# Mutating a minibinder against the hydrogenase maturation factor HypA

HypA is a bacterial protein that helps deliver nickel to hydrogenases. The site considered here comprised the end of a helix, a neighboring β-strand and part of a proline-rich tail. The binder was an 82-residue miniprotein.

Target sequence: MHELSIANRIVELVAEHVREAGAARATAVTVRIGGLSCVHEDALRFSFDLVREGTPLADATLQIVSVPVTIWCGPCGREVALPGIQKFACPACGTPSGDIRAGRELDLESIELESIELGEDAAAGAVPRPPSRIPLPPAP

Starting binder: QKRIKLYEFRKNGVDREIYLEKSKKNRLYIAYYIFDKKRRRYHIFLGSRESRERNLRSKGFSDEIISYIMREYDRNKEKLLQ

A model of the two together, with the target as the first chain:
């Protein structure tokens, strides 16, 4: 199953990051999936639930961001989203376009990690990292 | 082999830091640490430059601050790729 192989790849990459960061687990994983990737969301979620067991992702939420297929429409002078992948033409003016600007995504976009709980036993009783001077102020 | 702080601030009594980090396979990424009293949480932003900027924006950073962070990223990335 295509989605099972993708789920295994996700778990492998995330578990590597958990280990390298010294984290206890992953709590969320975000992937971007374009309409041209041919990845079905429900199948990926099912596969992820199977393969995450016994890994640092056992309790992680899979967040899927669906990316519509987008082409450049020269006559309209803008990017336009396609309603499907049966026809690569601007839905407003009908002009064909092969200039695909979005829709091929299959990316691990972000991971949320959680370290061992910092209770009353935390060394020095402070946050794990001392603050330093901020070179620029945050935006208002 | 280490990491480089790109930005830091404090919000609602919680220290927050943004780092440029490198994996063992020499892939660069942004790590956003939130030093909550009960636990340390952090986000790893992977993917393209656009993906990293999108992730920062989703966490409430202004375009001005995102531009500053990405300039610091560009200035420091070669130091880590040694």
């Amino acid at each position: 199953m295509h989605e099972l192989s993708i789920a295994n790849r996700i778990v492998e990459l995330v578990a590597e990051h958990v280990r390298e960061a010294g984290a206890a687990r992953a709590t969320a994983v975000t992937v971007r999936i374009g309409g041209l990737s041919c990845v079905h969301e429900d199948a990926l979620r099912f596969s992820f639930d199977l393969v995450r067991e016994g890994t640092p992702l056992a309790d992680a939420t899979l967040q899927i961001v669906s990316v519509p297929v987008t082409i450049w429409c020269g006559p309209c002078g803008r990017e336009v989203a396609l309603p499907g992948i049966q026809k690569f033409a601007c839905p407003a003016c009908g002009t064909p376009s092969g200039d695909i600007r979005a829709g091929r995504e299959l990316d691990l976009e972000s991971i949320e990690l959680e370290s061992i709980e910092l209770g009353e036993d935390a060394a020095a009783g402070a946050v794990p990292r001392p603050p330093s001077r901020i070179p620029l102020p945050p935006a208002p | 082999q280490k990491r480089i702080k790109l930005y830091e601030f404090r919000k609602n009594g919680v220290d927050r830091e943004i780092y440029l980090e490198k994996s063992k396979k020499n892939r660069l990424y942004i790590a956003y640490y939130i030093f909550d009293k009960k636990r340390r949480r952090y986000h790893i932003f992977l993917g393209s430059r656009e993906s990293r900027e999108r992730n920062l924006r989703s966490k409430g950073f202004s375009d001005e601050i995102i531009s500053y962070i990405m300039r610091e990223y560009d200035r420091n990335k070669e130091k880590l790729l040694q």

All structures and outcomes came from computational prediction, not from an assay.

In the starting model, the binder's fourth strand paired with the target strand, the backbone hydrogen bonds running from binder Arg40, Tyr42, Ile44 and Leu46 to target Ser115, Leu113, Ile111 and Glu109, respectively. Binder Tyr29 and Ile44 lay against His17 of the target helix, while Ser51 and Arg54, in the binder's first helix, engaged target Glu109. Each mutant was built on and compared with the template, the best design up to that point, which at first was the starting binder.

## I65E

In the computational screen, I65E was predicted to leave binding about the same. Ile65, in the binder's second helix, had only grazed target Ala139, and the glutamate found no steady partner. So marginal a contact probably had little to contribute. The template was retained.

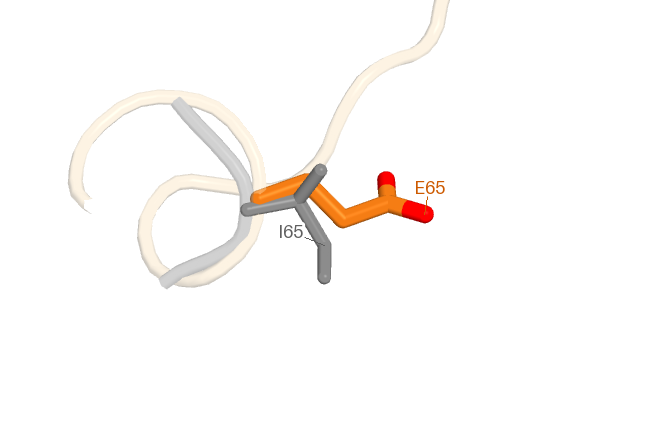
I65E, with the old binder laid onto the new pose, the old side chain gray and the new one orange; target residues, blue in the close-ups, are too distant to appear here. Throughout, dashed lines are the polar contacts of just the one model drawn; the description keeps to bonds found in a majority of the models.

## H43F

Grafting H43F onto the template left its modelled grip on the target essentially unchanged. Both histidine and phenylalanine rested against target Glu112 from the binder's fourth strand. Either ring could apparently cover that side chain, with no need for histidine's polar nitrogens. The mutation was not kept.

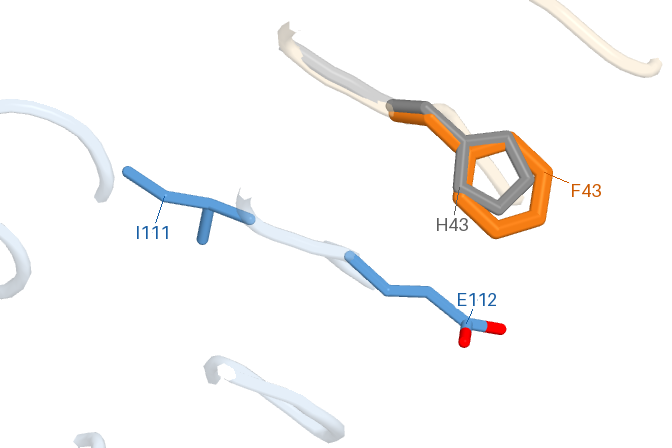
H43F beside target Ile111 and Glu112.

## R3M+S51R

R3M+S51R was a probable impairment of predicted binding and was discarded. Position 3, in the binder's first strand, had no steady target contact with either side chain. Ser51 had hydrogen-bonded to target Glu109; arginine instead formed salt bridges with target Asp107 and Glu109, but also pressed against the like-charged target Arg32. Repulsion or crowding may have outweighed the new ion pairs, although this mutant alone could not separate the two mutations.

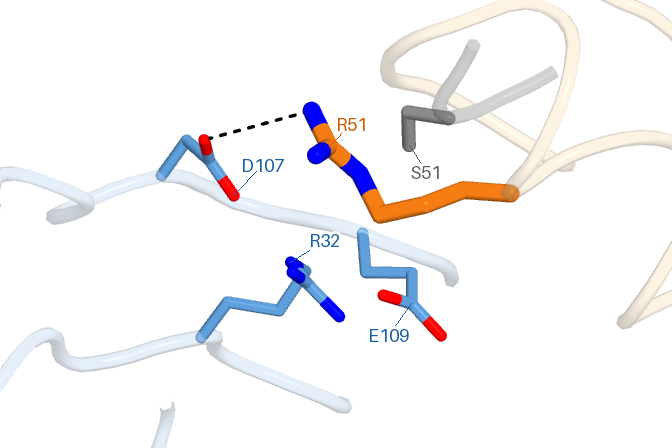
S51R among target Arg32, Asp107 and Glu109.

## D15R+I65T

Compared with the template, D15R+I65T produced roughly equivalent computed binding. Asp15, in the binder's second strand, had lacked a steady partner, and arginine merely brushed target Arg129 and Pro130. Thr65 traded a faint contact with target Ala139 for one with Pro137. Such glancing encounters with the tail seemed to matter little, and the template stood.

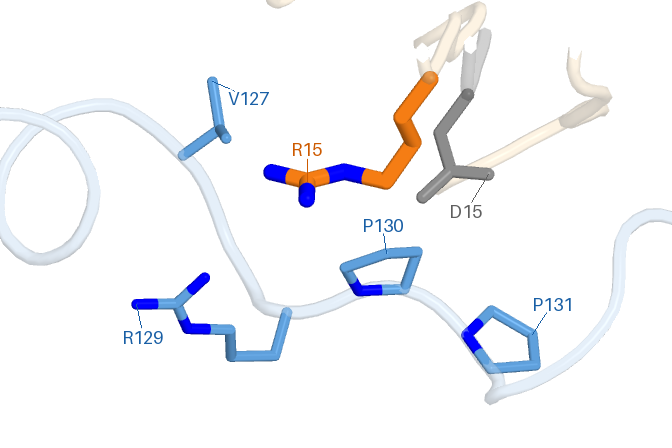
D15R near target Val127, Arg129, Pro130 and Pro131.

## D15W

D15W was classed as neutral for predicted affinity. Unlike the aspartate, the tryptophan lay against target Arg129, Pro130 and Pro131, as suits a broad aromatic ring beside prolines. However, binder Phe35 lost its hold on target Val127 and Pro128, so contact with the tail may simply have been redistributed. Asp15 was retained.

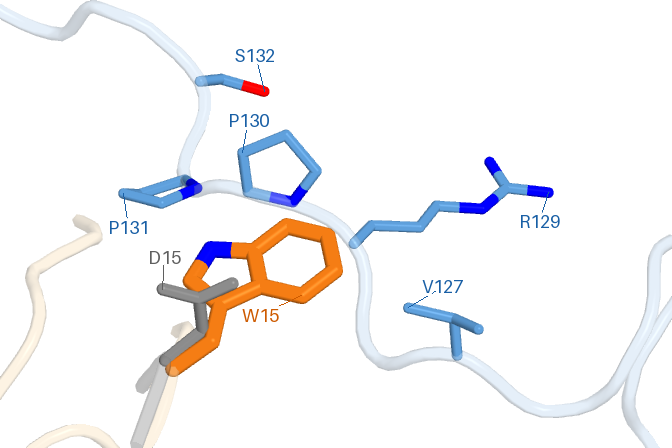
D15W alongside target Val127 and Arg129 through Ser132.

## Y7I+S51N

When Y7I+S51N was introduced, predicted binding was greatly weakened, and the mutant was dropped. Tyr7, in the binder's first strand, had lightly touched target Leu136, Pro137 and Ala139, whereas isoleucine just reached Ile134. Asn51 lost the serine's hydrogen bond to target Glu109, only skimming that residue and Arg32. Both replacements for Ser51 were larger and gave up this bond, suggesting that a small hydroxyl fitted best, but Y7I could also have been responsible.

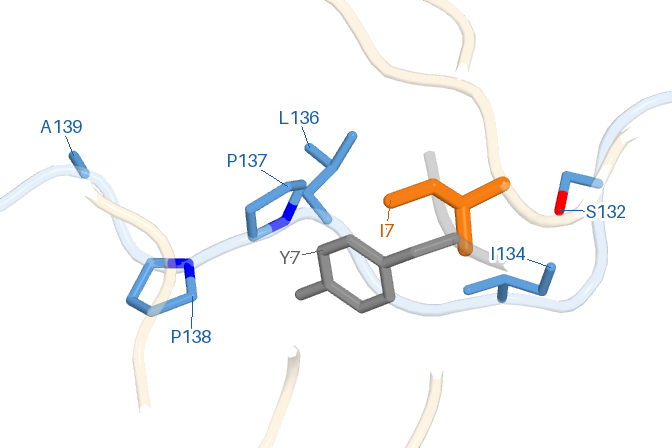
Y7I facing target Ser132, Ile134 and Leu136 through Ala139.

## Y7R+Y29H

Y7R+Y29H was predicted to weaken binding. Arg7 kept none of the tyrosine's light contacts with the target's tail. In the binder's third strand, Tyr29 had packed against target His17, which the smaller His29 hardly reached. Each mutation removed a large aromatic surface, and either could have caused the decline. Both tyrosines stayed in the template.

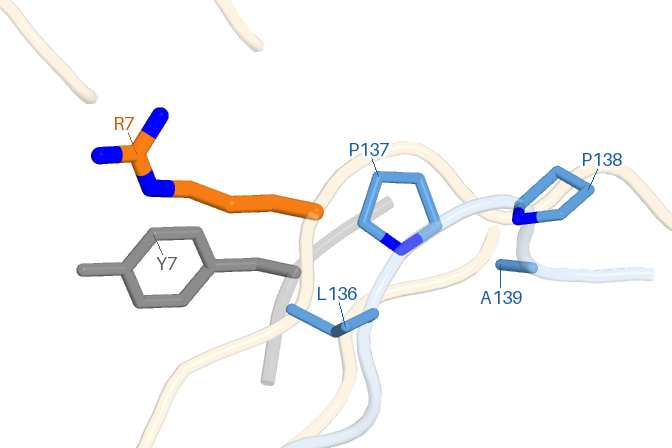
Y7R opposite target Leu136, Pro137, Pro138 and Ala139.

## K5L+S62D

Adding K5L+S62D made no appreciable difference to the modelled grip, although the pose shifted. In the binder's first strand, Lys5 had grazed target Ser132, and leucine grazed Arg129 instead. Loop position 62 made no steady target contact as serine or aspartate. Both positions appeared peripheral, and neither mutation was adopted.

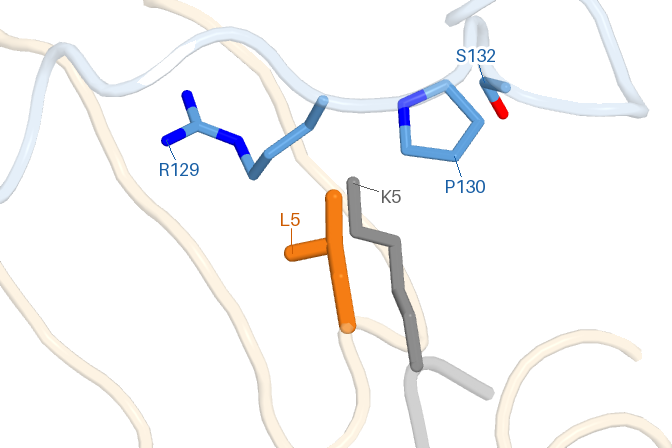
K5L near target Arg129, Pro130 and Ser132.

## R3M

R3M by itself was probably a wash for predicted binding, so the template was unchanged. Neither arginine nor methionine engaged the target steadily. The result clarified the earlier R3M+S51R mutant: because R3M was tolerated alone, S51R was the likely source of that loss, despite its salt bridges.

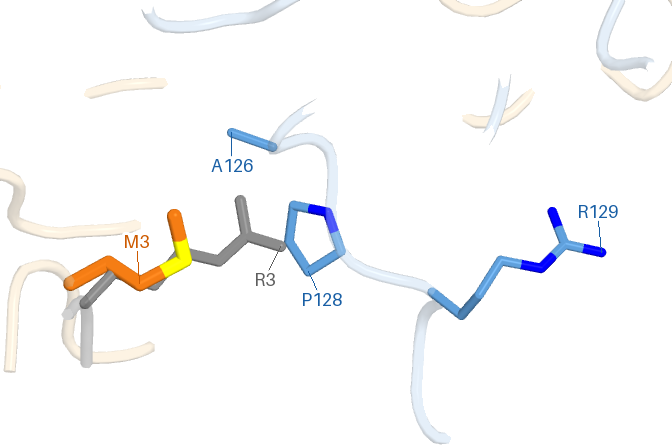
R3M with target Ala126, Pro128 and Arg129.

## E17D+Y68K

Relative to the template, E17D+Y68K gave tighter computed binding. Glu17, in the binder's second strand, had skimmed target Arg129, Pro130 and Pro131; the shorter aspartate skimmed only Pro130. Position 68, in the second helix, had no steady target contact before or after. Elsewhere, binder Tyr42 gained a hydrogen bond to target Ser115, and binder Arg40 no longer sat near the like-charged target Arg129. The benefit may therefore have been indirect, and neither mutation could be credited alone. This mutant became the template.

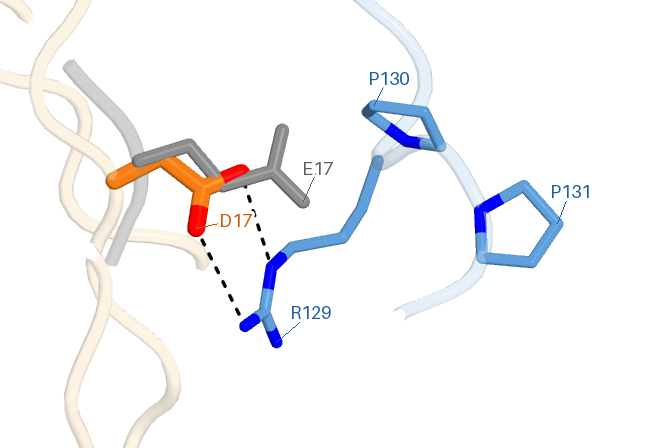
E17D beside target Arg129, Pro130 and Pro131.

## S23K

S23K proved strongly affinity-reducing in the prediction and was rejected. Serine and lysine at this position, in the binder's second strand, both made only slight contact with target Glu20, and no salt bridge formed despite the opposite charges. The contacts did not explain so large a loss; one possibility is that a long side chain was poorly accommodated beside the target helix.

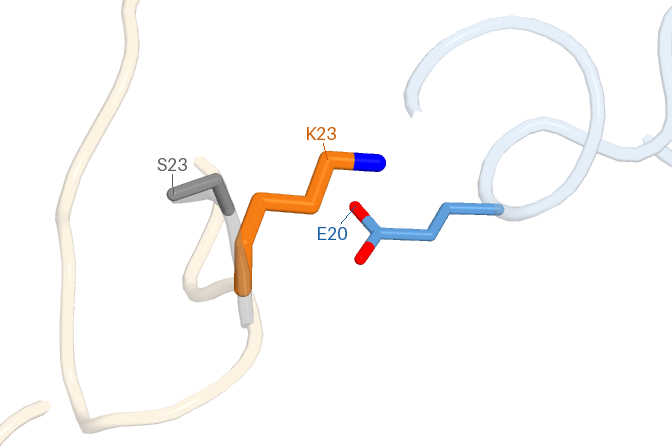
S23K next to target Glu20.

## D17E+K38G

With D17E+K38G in the template, modelled binding was weakened. The restored Glu17 formed a salt bridge with target Arg129, where aspartate had only brushed Pro130. In a binder loop, Gly38 preserved the lysine's backbone hydrogen bond to target Glu117, but binder Tyr42 lost its bond to target Ser115. The reversion or a more flexible loop might have been responsible; in either case, a new salt bridge did not ensure a gain. Asp17 and Lys38 were retained.

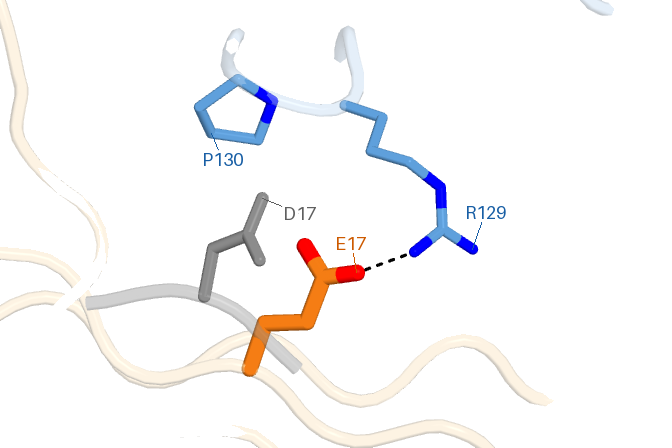
D17E with target Arg129 and Pro130.

## Y7M+S23Q

The screen predicted that Y7M+S23Q would weaken binding severely. Met7 exchanged a faint contact with target Pro137 for one with Leu136. Gln23 reached much further than serine, packing against and hydrogen-bonding to target His17 and Glu20. Meanwhile, binder Tyr29 and Ile44 both lost their packing on His17, and the bond from binder Tyr42 to target Ser115 disappeared. Glutamine may have displaced better contacts, consistent with the poor showing of lysine here, though Y7M could have contributed. The mutant was set aside.

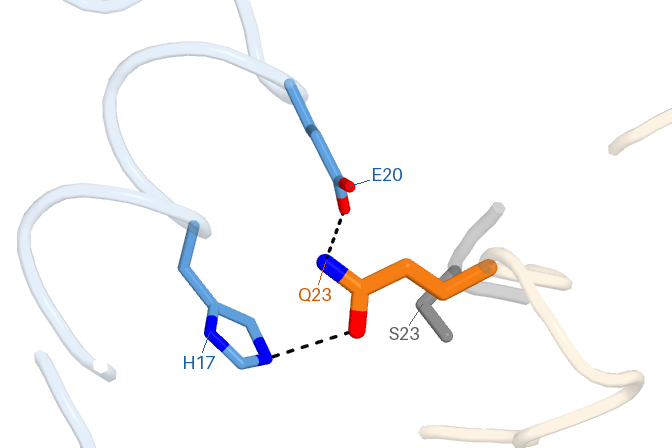
S23Q against target His17 and Glu20.

## Y19H+R54W

Grafting Y19H+R54W onto the template greatly loosened its predicted grip. His19, in the binder's second strand, lost the tyrosine's light touch on target Pro130. Arg54 had formed a salt bridge with target Glu109, albeit near target Arg32, whereas tryptophan scarcely met Glu109. A new hydrogen bond from binder Asn55 to that glutamate did not rescue the mutant. Loss of the ion pair was a plausible cause, but it was not tested separately. Neither mutation was kept.

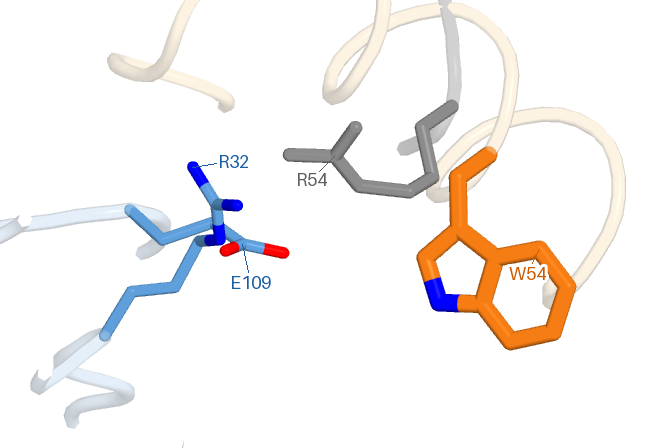
R54W near target Arg32 and Glu109.

## I44T

I44T was a probable impairment, and a large one, in the modelled complex. From the binder's fourth strand, Ile44 had packed against both target His17 and Leu113, bridging helix and strand. Threonine kept the backbone bond to target Ile111, still touched His17 and even hydrogen-bonded to it, but no longer packed on Leu113. Binder Tyr42 also lost its bond to target Ser115. A hydroxyl apparently could not replace nonpolar bulk here, and Ile44 stayed.

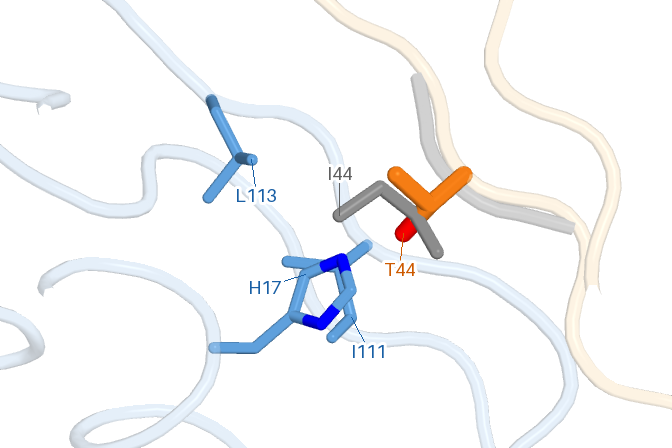
I44T among target His17, Ile111 and Leu113.

## K25I

Compared with the template, K25I produced looser computed binding. Lys25, in a binder loop, had lightly contacted target Glu16; isoleucine had no steady partner, and the bond between binder Tyr42 and target Ser115 was again lost. A flexible, positive side chain probably suited this acidic stretch of helix better than a short, branched hydrocarbon. The lysine was retained.

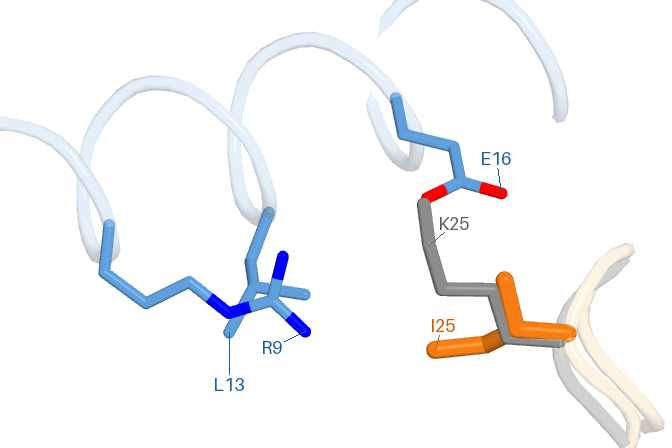
K25I with target Arg9, Leu13 and Glu16, the old binder laid onto the new pose.

## Y42Q

Y42Q was classed as enhancing predicted affinity. Glutamine preserved the tyrosine's backbone bonding and packing with target Leu113, while giving up contact with target Val127 and the hydrogen bond to Ser115. Nearby in the fourth strand, binder Arg40 now packed on and hydrogen-bonded to target Ser115, and also bonded to the backbone of target Ala21. The slimmer side chain may have made room for the arginine to link the target's strand and helix. Y42Q was carried into the template.

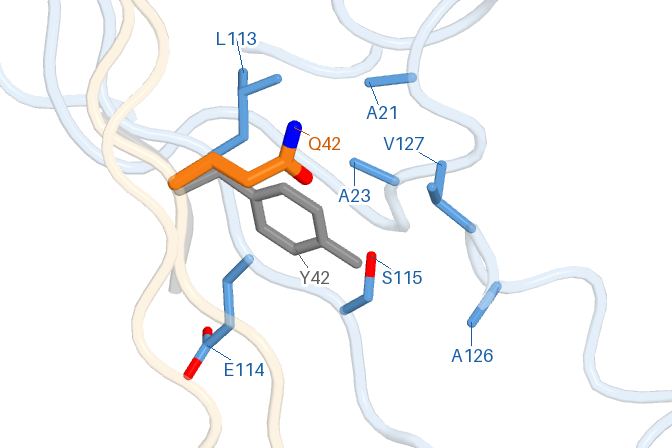
Y42Q with target Ala21, Ala23, Leu113 through Ser115, Ala126 and Val127.

## E8I+F35T

When E8I+F35T was introduced, predicted binding was weakened and the pose shifted. In the binder's first strand, Ile8 packed on target Arg133, where glutamate had only grazed Ser132. In the third strand, Phe35 had lain against target Arg129 and Pro130, but threonine merely brushed Leu118. Binder Lys38 lost its backbone bond to target Glu117, and binder Arg40 lost its newly gained bonds to target Ala21 and Ser115. The aromatic ring may have steadied this end of the interface, although its role was not isolated. The template stood.

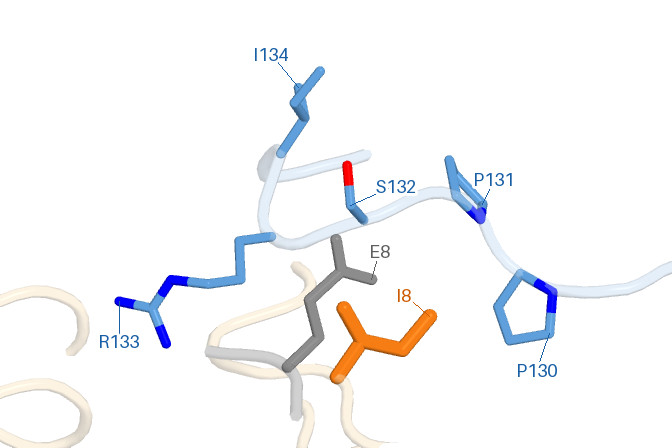
E8I along target Pro130, Pro131, Ser132, Arg133 and Ile134.

## H43F

On the template containing E17D+Y68K+Y42Q, H43F was predicted to leave binding about the same. Either ring again rested on target Glu112. Binder Arg10 and Tyr33 gained packing on target Leu136 and Val127, respectively, while binder Asp15 lost a salt bridge to target Arg129. These exchanges along the tail had no evident net effect, and His43 was retained.

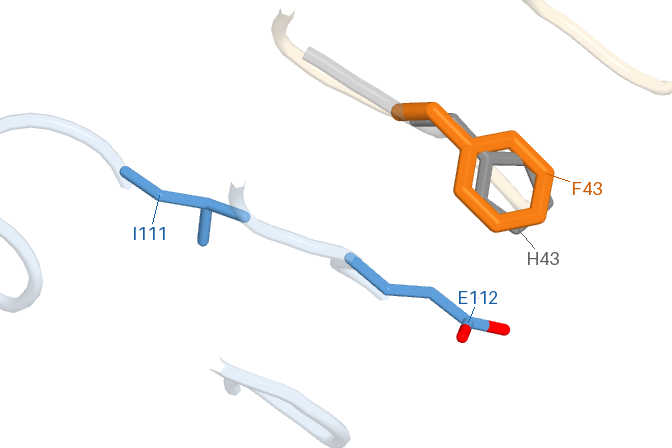
H43F next to target Ile111 and Glu112.

## The resulting design

The best design overall carried E17D+Y68K+Y42Q. It was predicted to bind far better than the starting binder, with a confidently modelled interface.

Final binder: QKRIKLYEFRKNGVDRDIYLEKSKKNRLYIAYYIFDKKRRRQHIFLGSRESRERNLRSKGFSDEIISKIMREYDRNKEKLLQ

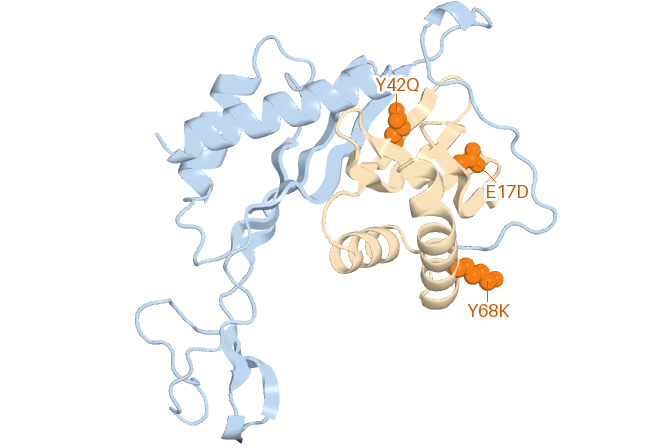
The whole final complex, with the target pale blue, the binder pale orange and the side chains that differ from the start shown as orange spheres.

## What HypA asks of a binder

The predictions favored a binder that paired its backbone with the target from Glu109 to Glu117 while also covering the adjacent helix. The clearest side-chain requirement was nonpolar bulk at binder position 44, where isoleucine spanned target His17 and Leu113. Beside it, binder Leu46 packed on target Leu108 and Ile111. Glutamine was preferred to tyrosine at binder position 42, apparently because it let Arg40 reach target Ala21 and Ser115, while position 43 accepted either ring tested.

Around this core, the models favored a small serine at binder position 23 and a lysine at 25, which formed a salt bridge with target Glu16 in the final complex. Evidence from double mutants, and thus less certain, supported binder Ser51 and Arg54 against target Glu109, Tyr29 against target His17, Phe35 and Tyr7 toward the tail, and the pair Asp17 and Lys68.

The changes to avoid, by these predictions, were a small polar residue at binder position 44, long side chains at 23, loss of the positive charge at 25 and, probably, an arginine at 51 beside target Arg32. Added contact with the proline-rich tail brought no clear benefit, and new hydrogen bonds or salt bridges were a poor guide when they came at the expense of existing packing.